Designing a minibinder against the archaeal cell division protein ZapA

Target, ZapA (possibly a single domain of it): MEIQIKMVSAASEVFNYKKKNPIAIHEEIFQHVSDHIKEQRIRDGHIKLAMIAAAGKAFEIANKNPDLSEKEQLKQFVDHIPEILASIEED

Starting binder: SLTKEEKREEAAKEVWEILKDAILNSDDDEEISRALARALKIMIENGFGAFDLKAVATILARLL

Folding the sequences together gives this model.
């Protein structure tokens, strides 16, 4: 499945979790994403890295824009996908 | 002709385009519902597993 879909899945989990838990701290967010990665049976280390990076960007977006709907937060996240992928490529 | 794996890879790219378009451009619940139905149909037809179906369905359902 496309890596971008997995990234959006991780970001959606962050936005939903933060909506339900507005005072969630960094550790709680990444524990939730780690659990999601396991539930999705993600084995590929590169995909795991992308999902974790996506979670970090999503957490940042949610903290900076707490009044945006989940849809609007996700829309902003999608615009960052190329930048995130570039930041995790090795060479 | 494409192999089963190549067909599934093409399907995944199509699902991503549907998902991206729904997130970026669809403001209407009817459009998002049609995107969900279309994405799931493509995934079922191409043998995607329950975990992949759940992930895509969850993303799009949260936009409704």
């Amino acid at each position: 499945m496309e890596i971008q879909i997995k990234m959006v899945s991780a970001a959606s989990e962050v936005f939903n979790y933060k909506k339900k838990n507005p005072i969630a701290i960094h550790e709680e967010i990444f524990q939730h994403v780690s659990d999601h990665i396991k539930e999705q049976r993600i084995r590929d280390g590169h995909i795991k890295l992308a999902m974790i990076a996506a979670a970090g960007k999503a957490f940042e977006i949610a903290n900076k824009n707490p009044d945006l709907s989940e849809k609007e937060q996700l829309k902003q996240f999608v615009d960052h996908i190329p930048e995130i992928l570039a930041s995790i490529e090795e060479d | 002709s494409l192999t089963k794996e190549e067909k599934r890879e093409e399907a995944a790219k199509e699902v991503w385009e549907i998902l991206k378009d729904a997130i970026l451009n669809s403001d209407d619940d009817e459009e998002i519902s049609r995107a969900l139905a279309r994405a799931l149909k493509i995934m079922i037809e191409n043998g995607f597993g329950a975990f992949d179906l759940k992930a895509v369905a969850t993303i799009l359902a949260r936009l409704l």

All structures and binding outcomes here are computed predictions, with no measurements behind them.

1. A55L appeared to improve predicted binding to the target. The alanine, on the binder's third helix, had only grazed target S9 and Q40, whereas leucine packed against both and also reached target I5. The likely explanation is that a longer nonpolar side chain filled space the methyl group had left open. Binder F51 lost its backbone hydrogen bond to target Q40, but the variant still came out ahead and became the parent for the next step.

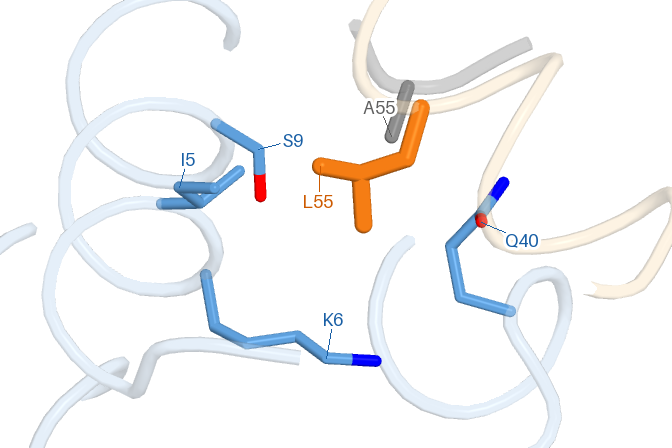
A55L beside target I5, K6, S9 and Q40, with the old side chain in gray, the new one in orange and target residues in blue. Here and below, any dashes link polar atoms that lie close in one sampled model; the description keeps to bonds found in a majority of the models.

2. Computed binding strength for the L60F, L63M variant seemed higher than for the parent. Both changes were on the third helix. Binder L63 had rested against target K71, and the longer, more flexible methionine kept that contact while extending to target L74. Position 60 had no lasting contact with the target as either residue, so any contribution from it was probably indirect. Elsewhere, binder K13 met target E2, binder L19 met target V8 and binder I23 gained a backbone hydrogen bond to target K71, while binder L55 slipped off target I5. The methionine's reach is a plausible cause, though neither change was tested alone. Both were kept.

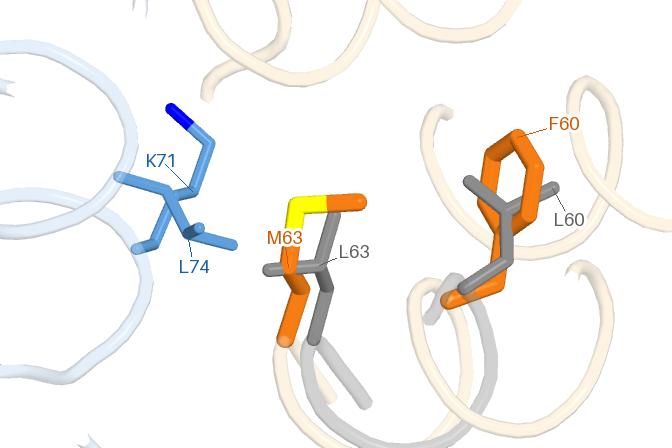
L63M and L60F, shown with target K71 and L74.

3. W16Y, S26A, G49S and R62N together improved predicted affinity for the target. On the first helix, binder W16 had covered target E2, Q4, I5, V8 and I81, of which the smaller tyrosine retained Q4 and I5. On the third helix, asparagine at 62 preserved the hydrogen bond to target S12 and the packing against target N16 and E70, but gave up arginine's salt bridge to target E13. Of the loop changes, S26A left a backbone hydrogen bond to target K71 intact, and position 49 stayed off the interface. Binder L19 also lost target I5, and binder D52 lost its salt bridge to target K6. These contacts, being either retained or lost, did not explain the gain. All four changes went into the parent.

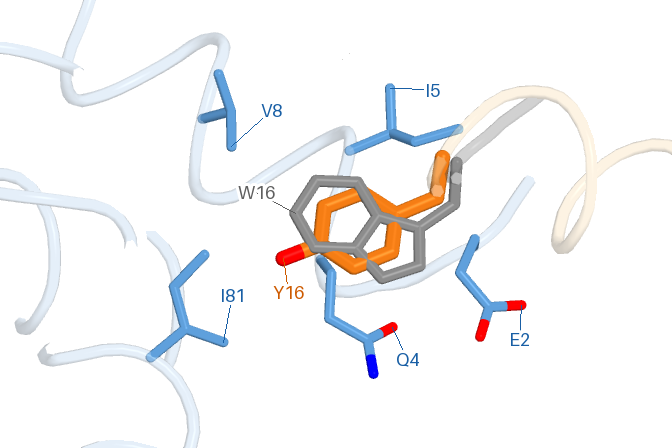
W16Y among target E2, Q4, I5, V8 and I81.

4. The combination of Y16H, A22E, L24K and D52N was likely a large setback for modelled binding. The variant could not be placed reliably on the target, so only the old contacts offered clues. On the first helix, binder Y16 had lain against target Q4 and I5, binder A22 had skimmed target K71, and binder L24 had packed against target V78 with a backbone hydrogen bond to target K75. Binder D52, on the third helix, had touched target M1. A smaller, more polar ring at 16 and a positive charge at 24, near target K75, may have undermined a largely nonpolar contact, but no single change could be blamed. The parent was retained.

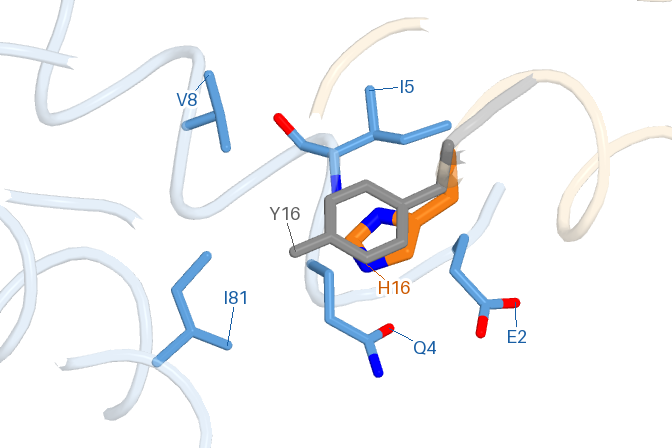
Y16H laid onto the parent's pose, with target E2, Q4, I5, V8 and I81.

5. For A39S, the predicted call was no real difference. This position on the binder's second helix made no sustained contact with the target as alanine or as serine. The added hydroxyl presumably had nothing on ZapA to pair with and was small enough for the binder to accommodate. The change was dropped.

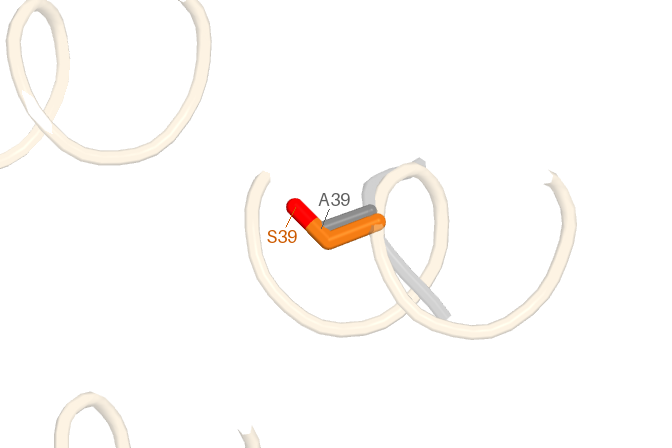
A39S, with no target residue near enough to be drawn.

6. K13D, L19K, F51Y and L55Q together appeared to impair predicted binding severely. No trustworthy bound arrangement emerged. In the parent, first-helix K13 had brushed target E2 and first-helix L19 had sat against target V8, while third-helix F51 had met target R41 and third-helix L55 target S9 and Q40. Burying lysine or glutamine in place of leucine strips water from a charged or polar group, which is costly without a good partner, and aspartate at 13 may have repelled target E2. Any of these effects could have contributed, and none of the changes was kept.

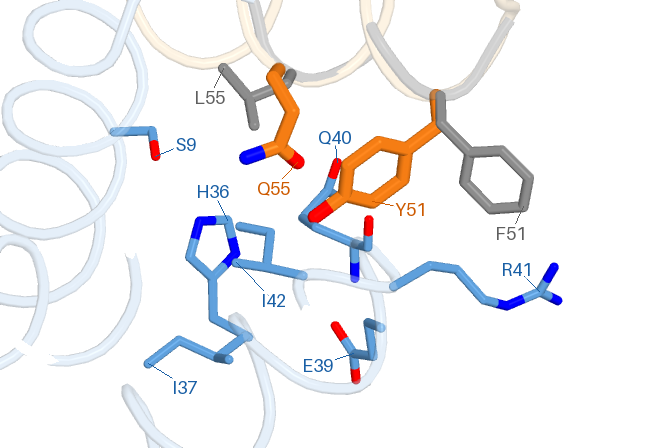
L55Q and F51Y superimposed on the parent's pose, near target residues including S9, H36, Q40 and R41.

7. Modelled binding strength for the K20I variant seemed higher than for the parent. The lysine, on the first helix, had made no stable contact with the target, while isoleucine packed against target V78. This probably widened the nonpolar face already formed by binder Y16, L19 and I23. Binder L24 came off target V78, but binder R8 gained a salt bridge to target E2, binder Y16 reached target M1, and binder F51 reached target Q40. Because it was made alone, K20I could be credited with the gain, and it was carried forward.

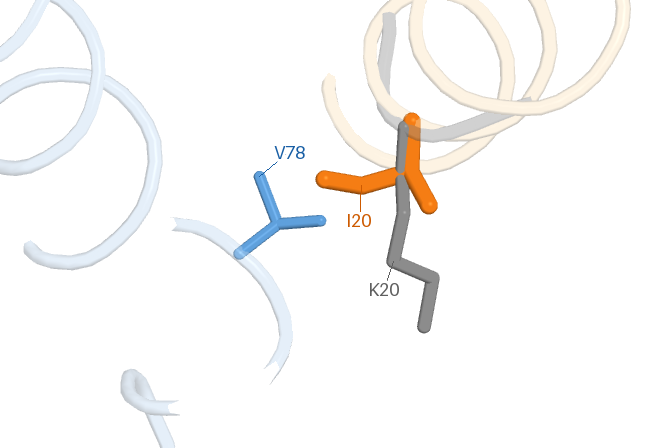
K20I next to target V78.

8. F48H left predicted affinity about as it was. This binder loop residue sat at the rim of the interface, where phenylalanine grazed target E2 and histidine grazed target M1. Binder A12 and D52 picked up contact with target M1 as binder K13 and Y16 lost it, and the salt bridge from binder R8 to target E2 disappeared. The reshuffling suggested that several arrangements around the start of the target chain were about equally good. The parent stayed the same.

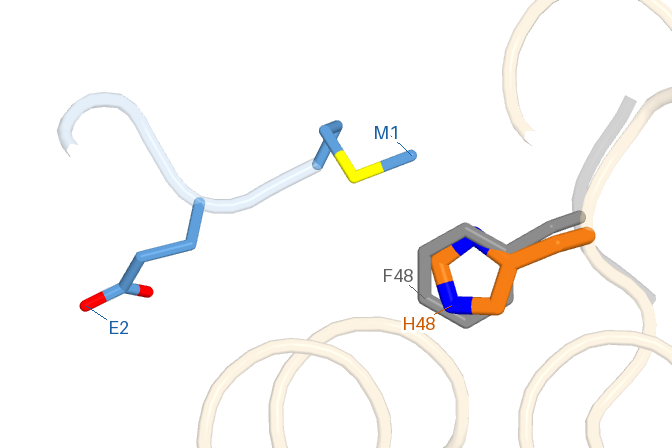
F48H alongside target M1 and E2.

9. A12Q with F51L was likely a wash in computed binding. Glutamine at 12, on the first helix, lay against target E2 just as alanine had. Leucine at 51, on the third helix, held on to target R41 but not Q40. Meanwhile binder I59 gained packing against target S12, binder N62 gained a hydrogen bond to target N16, and binder R8 lost its salt bridge to target E2. These shifts may have cancelled out or simply mattered little. Neither change was adopted.

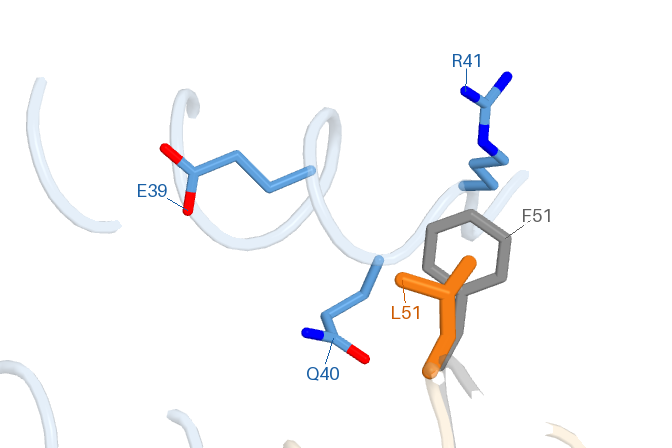
F51L with target E39, Q40 and R41.

10. For S33R, the computed call was essentially no difference. Even with its length and positive charge, arginine at this second-helix position found no consistent partner on the target, and serine had had none either. The parent kept its serine.

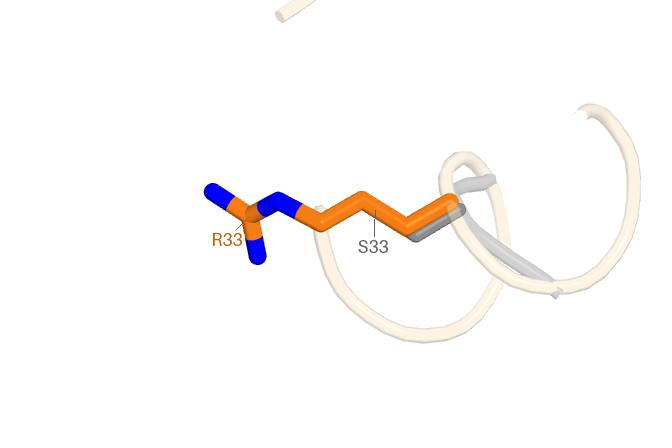
S33R, with no target residue within drawing range.

11. A12Q with E17P appeared to impair predicted binding greatly. Both changes were on the first helix. Binder Q12 still packed against target E2 and added a hydrogen bond to its backbone, while position 17 stayed clear of the target before and after. Along the same helix, however, binder R8 lost its salt bridge to target E2, binder K13 lost target M1 and binder V15 lost target I5. A new contact between binder I59 and target S12 did not compensate. Since A12Q had been tolerated in step 9, proline was the likelier cause: it lacks the amide hydrogen a helix relies on, and can distort a binding helix without touching the target. The pair was discarded.

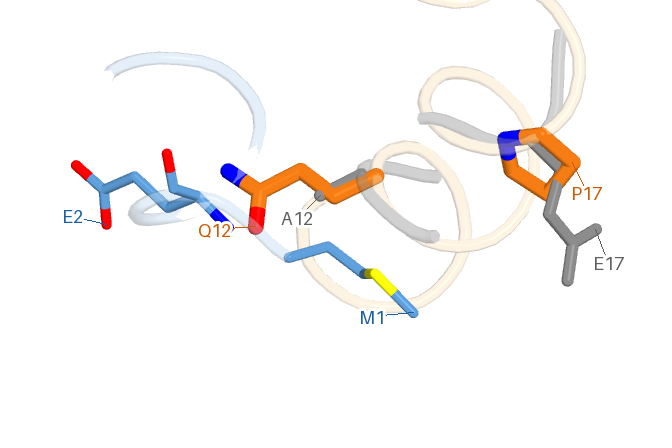
A12Q and E17P, shown with target M1 and E2.

12. Predicted binding strength for the K4P, A39S variant seemed level with the parent. Neither position engaged the target before or after, and the only contact lost was that of binder I32 with target K71. This proline sat at the beginning of the first helix, where the missing amide hydrogen usually costs little, which may explain the contrast with E17P. The second-helix serine again looked harmless. Neither was carried forward.

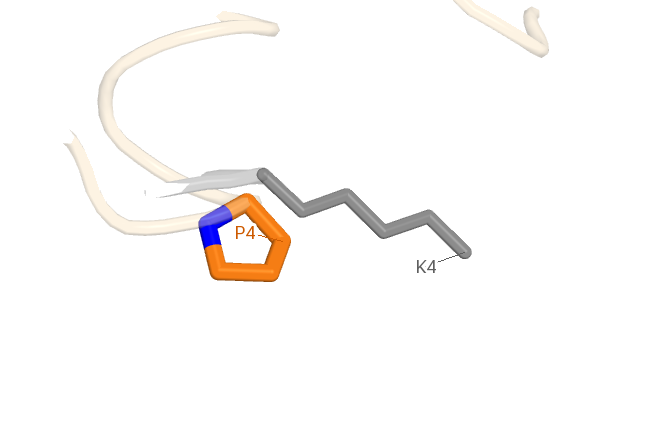
K4P, with no target residue close enough to appear.

13. F51L on its own left modelled affinity roughly unchanged. This time the leucine packed against both target Q40 and R41, as phenylalanine had. Taken with step 9, this suggested that the position did not need an aromatic ring, and that a medium-sized nonpolar side chain could lie against those long target residues about as well. The parent retained F51.

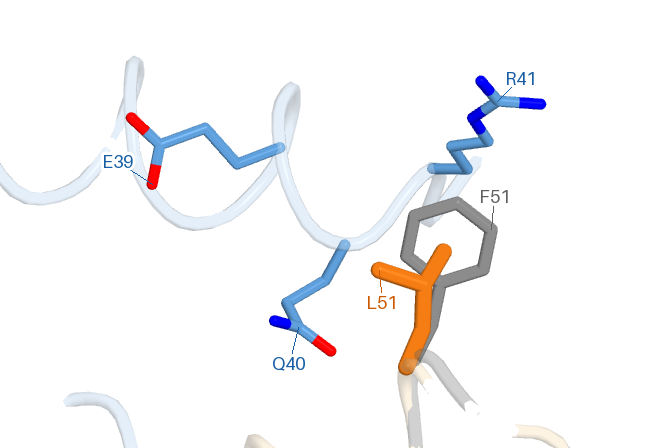
F51L beside target E39, Q40 and R41.

14. The set of I20L, L24F, A26K and L55K was likely a major setback for predicted binding. The variant had no dependable placement on the target. In the parent, first-helix I20 and L24 had packed against target V78 and K75 respectively, binder loop residue A26 had made a backbone hydrogen bond to target K71, and third-helix L55 had fitted against target S9 and Q40. Lysine at 55 would put a charge where leucine had helped, close to target K6, and lysine at 26 might repel target K71. The altered shapes at 20 and 24 could also have hurt. The whole set was rejected.

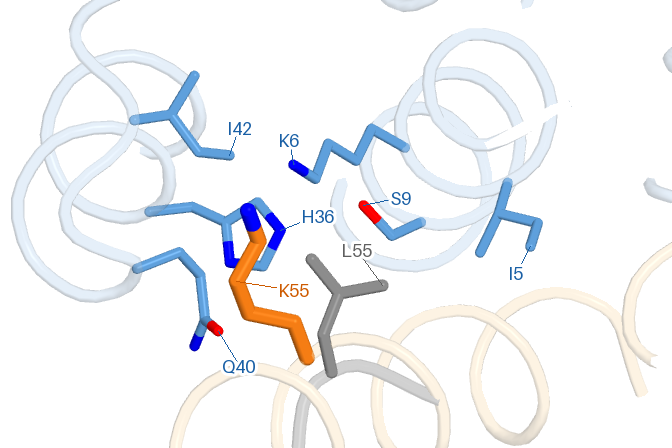
L55K laid onto the parent's pose, among target I5, K6, S9, H36, Q40 and I42.

15. For K4P alone, the predicted call was no appreciable difference. Neither lysine nor proline held a contact with the target, although binder I59 gained one with target S12. This agreed with step 12 and supported the idea that a proline's cost depends on where in the helix it falls. The change was not kept.

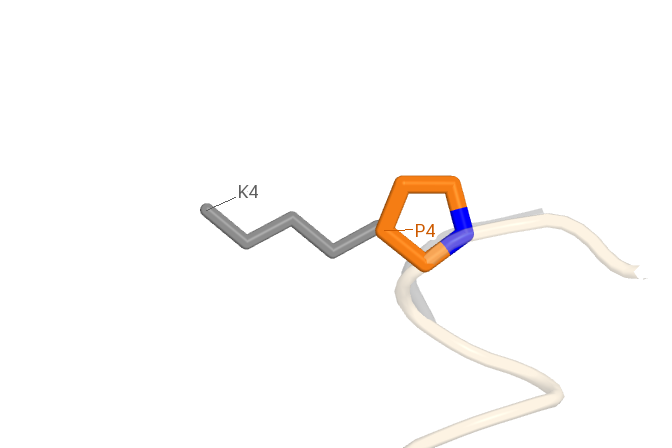
K4P, with no target residue nearby to draw.

16. L19R, L24Q, F51L and L55F together appeared to impair computed binding sharply. The complex was too uncertain for new contacts to be read. In the parent, binder L19 had packed against target V8, binder L24 against target K75, binder F51 against target Q40 and R41, and binder L55 against target S9 and Q40. F51L had been neutral alone, which pointed toward the other changes. Arginine facing a valine was a plausible problem, as were the loss of nonpolar surface at 24 and crowding by a rigid ring at 55, but their effects could not be separated. The parent stood.

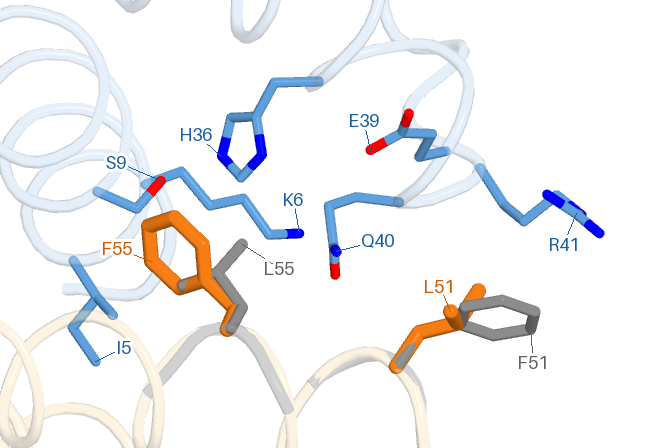
L55F and F51L superimposed on the parent's pose, with target residues including I5, S9, Q40 and R41.

17. Expected binding strength for the A22T variant seemed on a par with the parent. Alanine and threonine at this first-helix position both made only glancing contact with target K71, so the extra methyl and hydroxyl apparently added nothing useful. Binder I32 lost its contact with that same lysine at no evident cost. The change was left out.

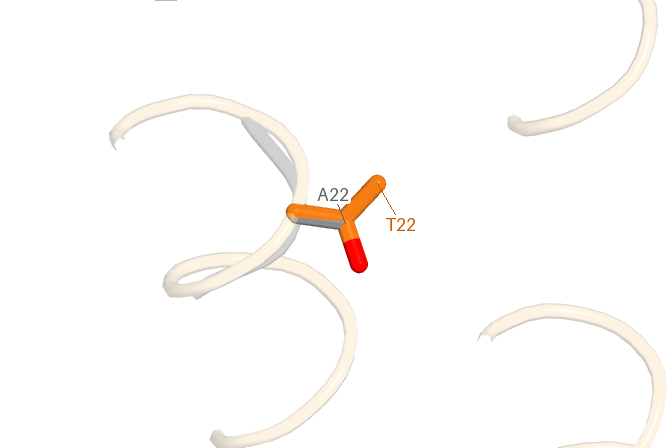
A22T next to target K71.

The best design was the one made in step 7, carrying W16Y, K20I, S26A, G49S, A55L, L60F, R62N and L63M. It was predicted to bind far better than the starting binder, and its interface was modelled with confidence.

Final binder: SLTKEEKREEAAKEVYEILIDAILNADDDEEISRALARALKIMIENGFSAFDLKLVATIFANML

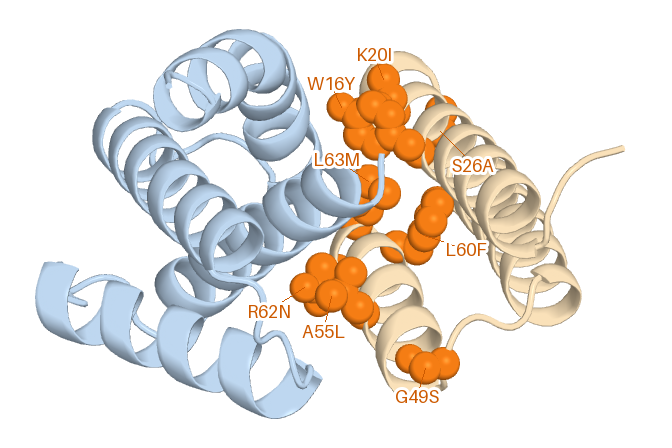
The whole final complex, with the target in pale blue, the binder in pale orange and the side chains that differ from the start as orange spheres.

For this target, the predictions favored a mostly nonpolar face built from the binder's first and third helices. On the first helix, that meant an aromatic Y16 against target M1, Q4, I5 and I81, with aliphatic V15 and L19 on target I5 and V8. Binder I20, I23 and L24 continued that surface over target L74, K75 and V78. On the third helix, it meant phenylalanine or leucine at 51 against target Q40 and R41, leucine at 55 against target S9 and Q40, isoleucine at 59 against target V8 and S9, and methionine at 63 against target K71 and L74. The evidence was cleanest for binder L55 and I20, each of which improved predicted binding as a single change.

Polar contacts completed the modelled interface, with backbone hydrogen bonds from binder I23 and A26 to target K71 and a hydrogen bond from binder N62 to target S12. The salt bridge from binder R8 to target E2 looked dispensable, and the changes tried at binder positions 4, 22, 33, 39 and 48 brought no predicted benefit. The predictions argued against proline in the middle of the first helix, and against charged or polar replacements for the binder's leucines at 19, 24 and 55, although both warnings came from variants carrying more than one change.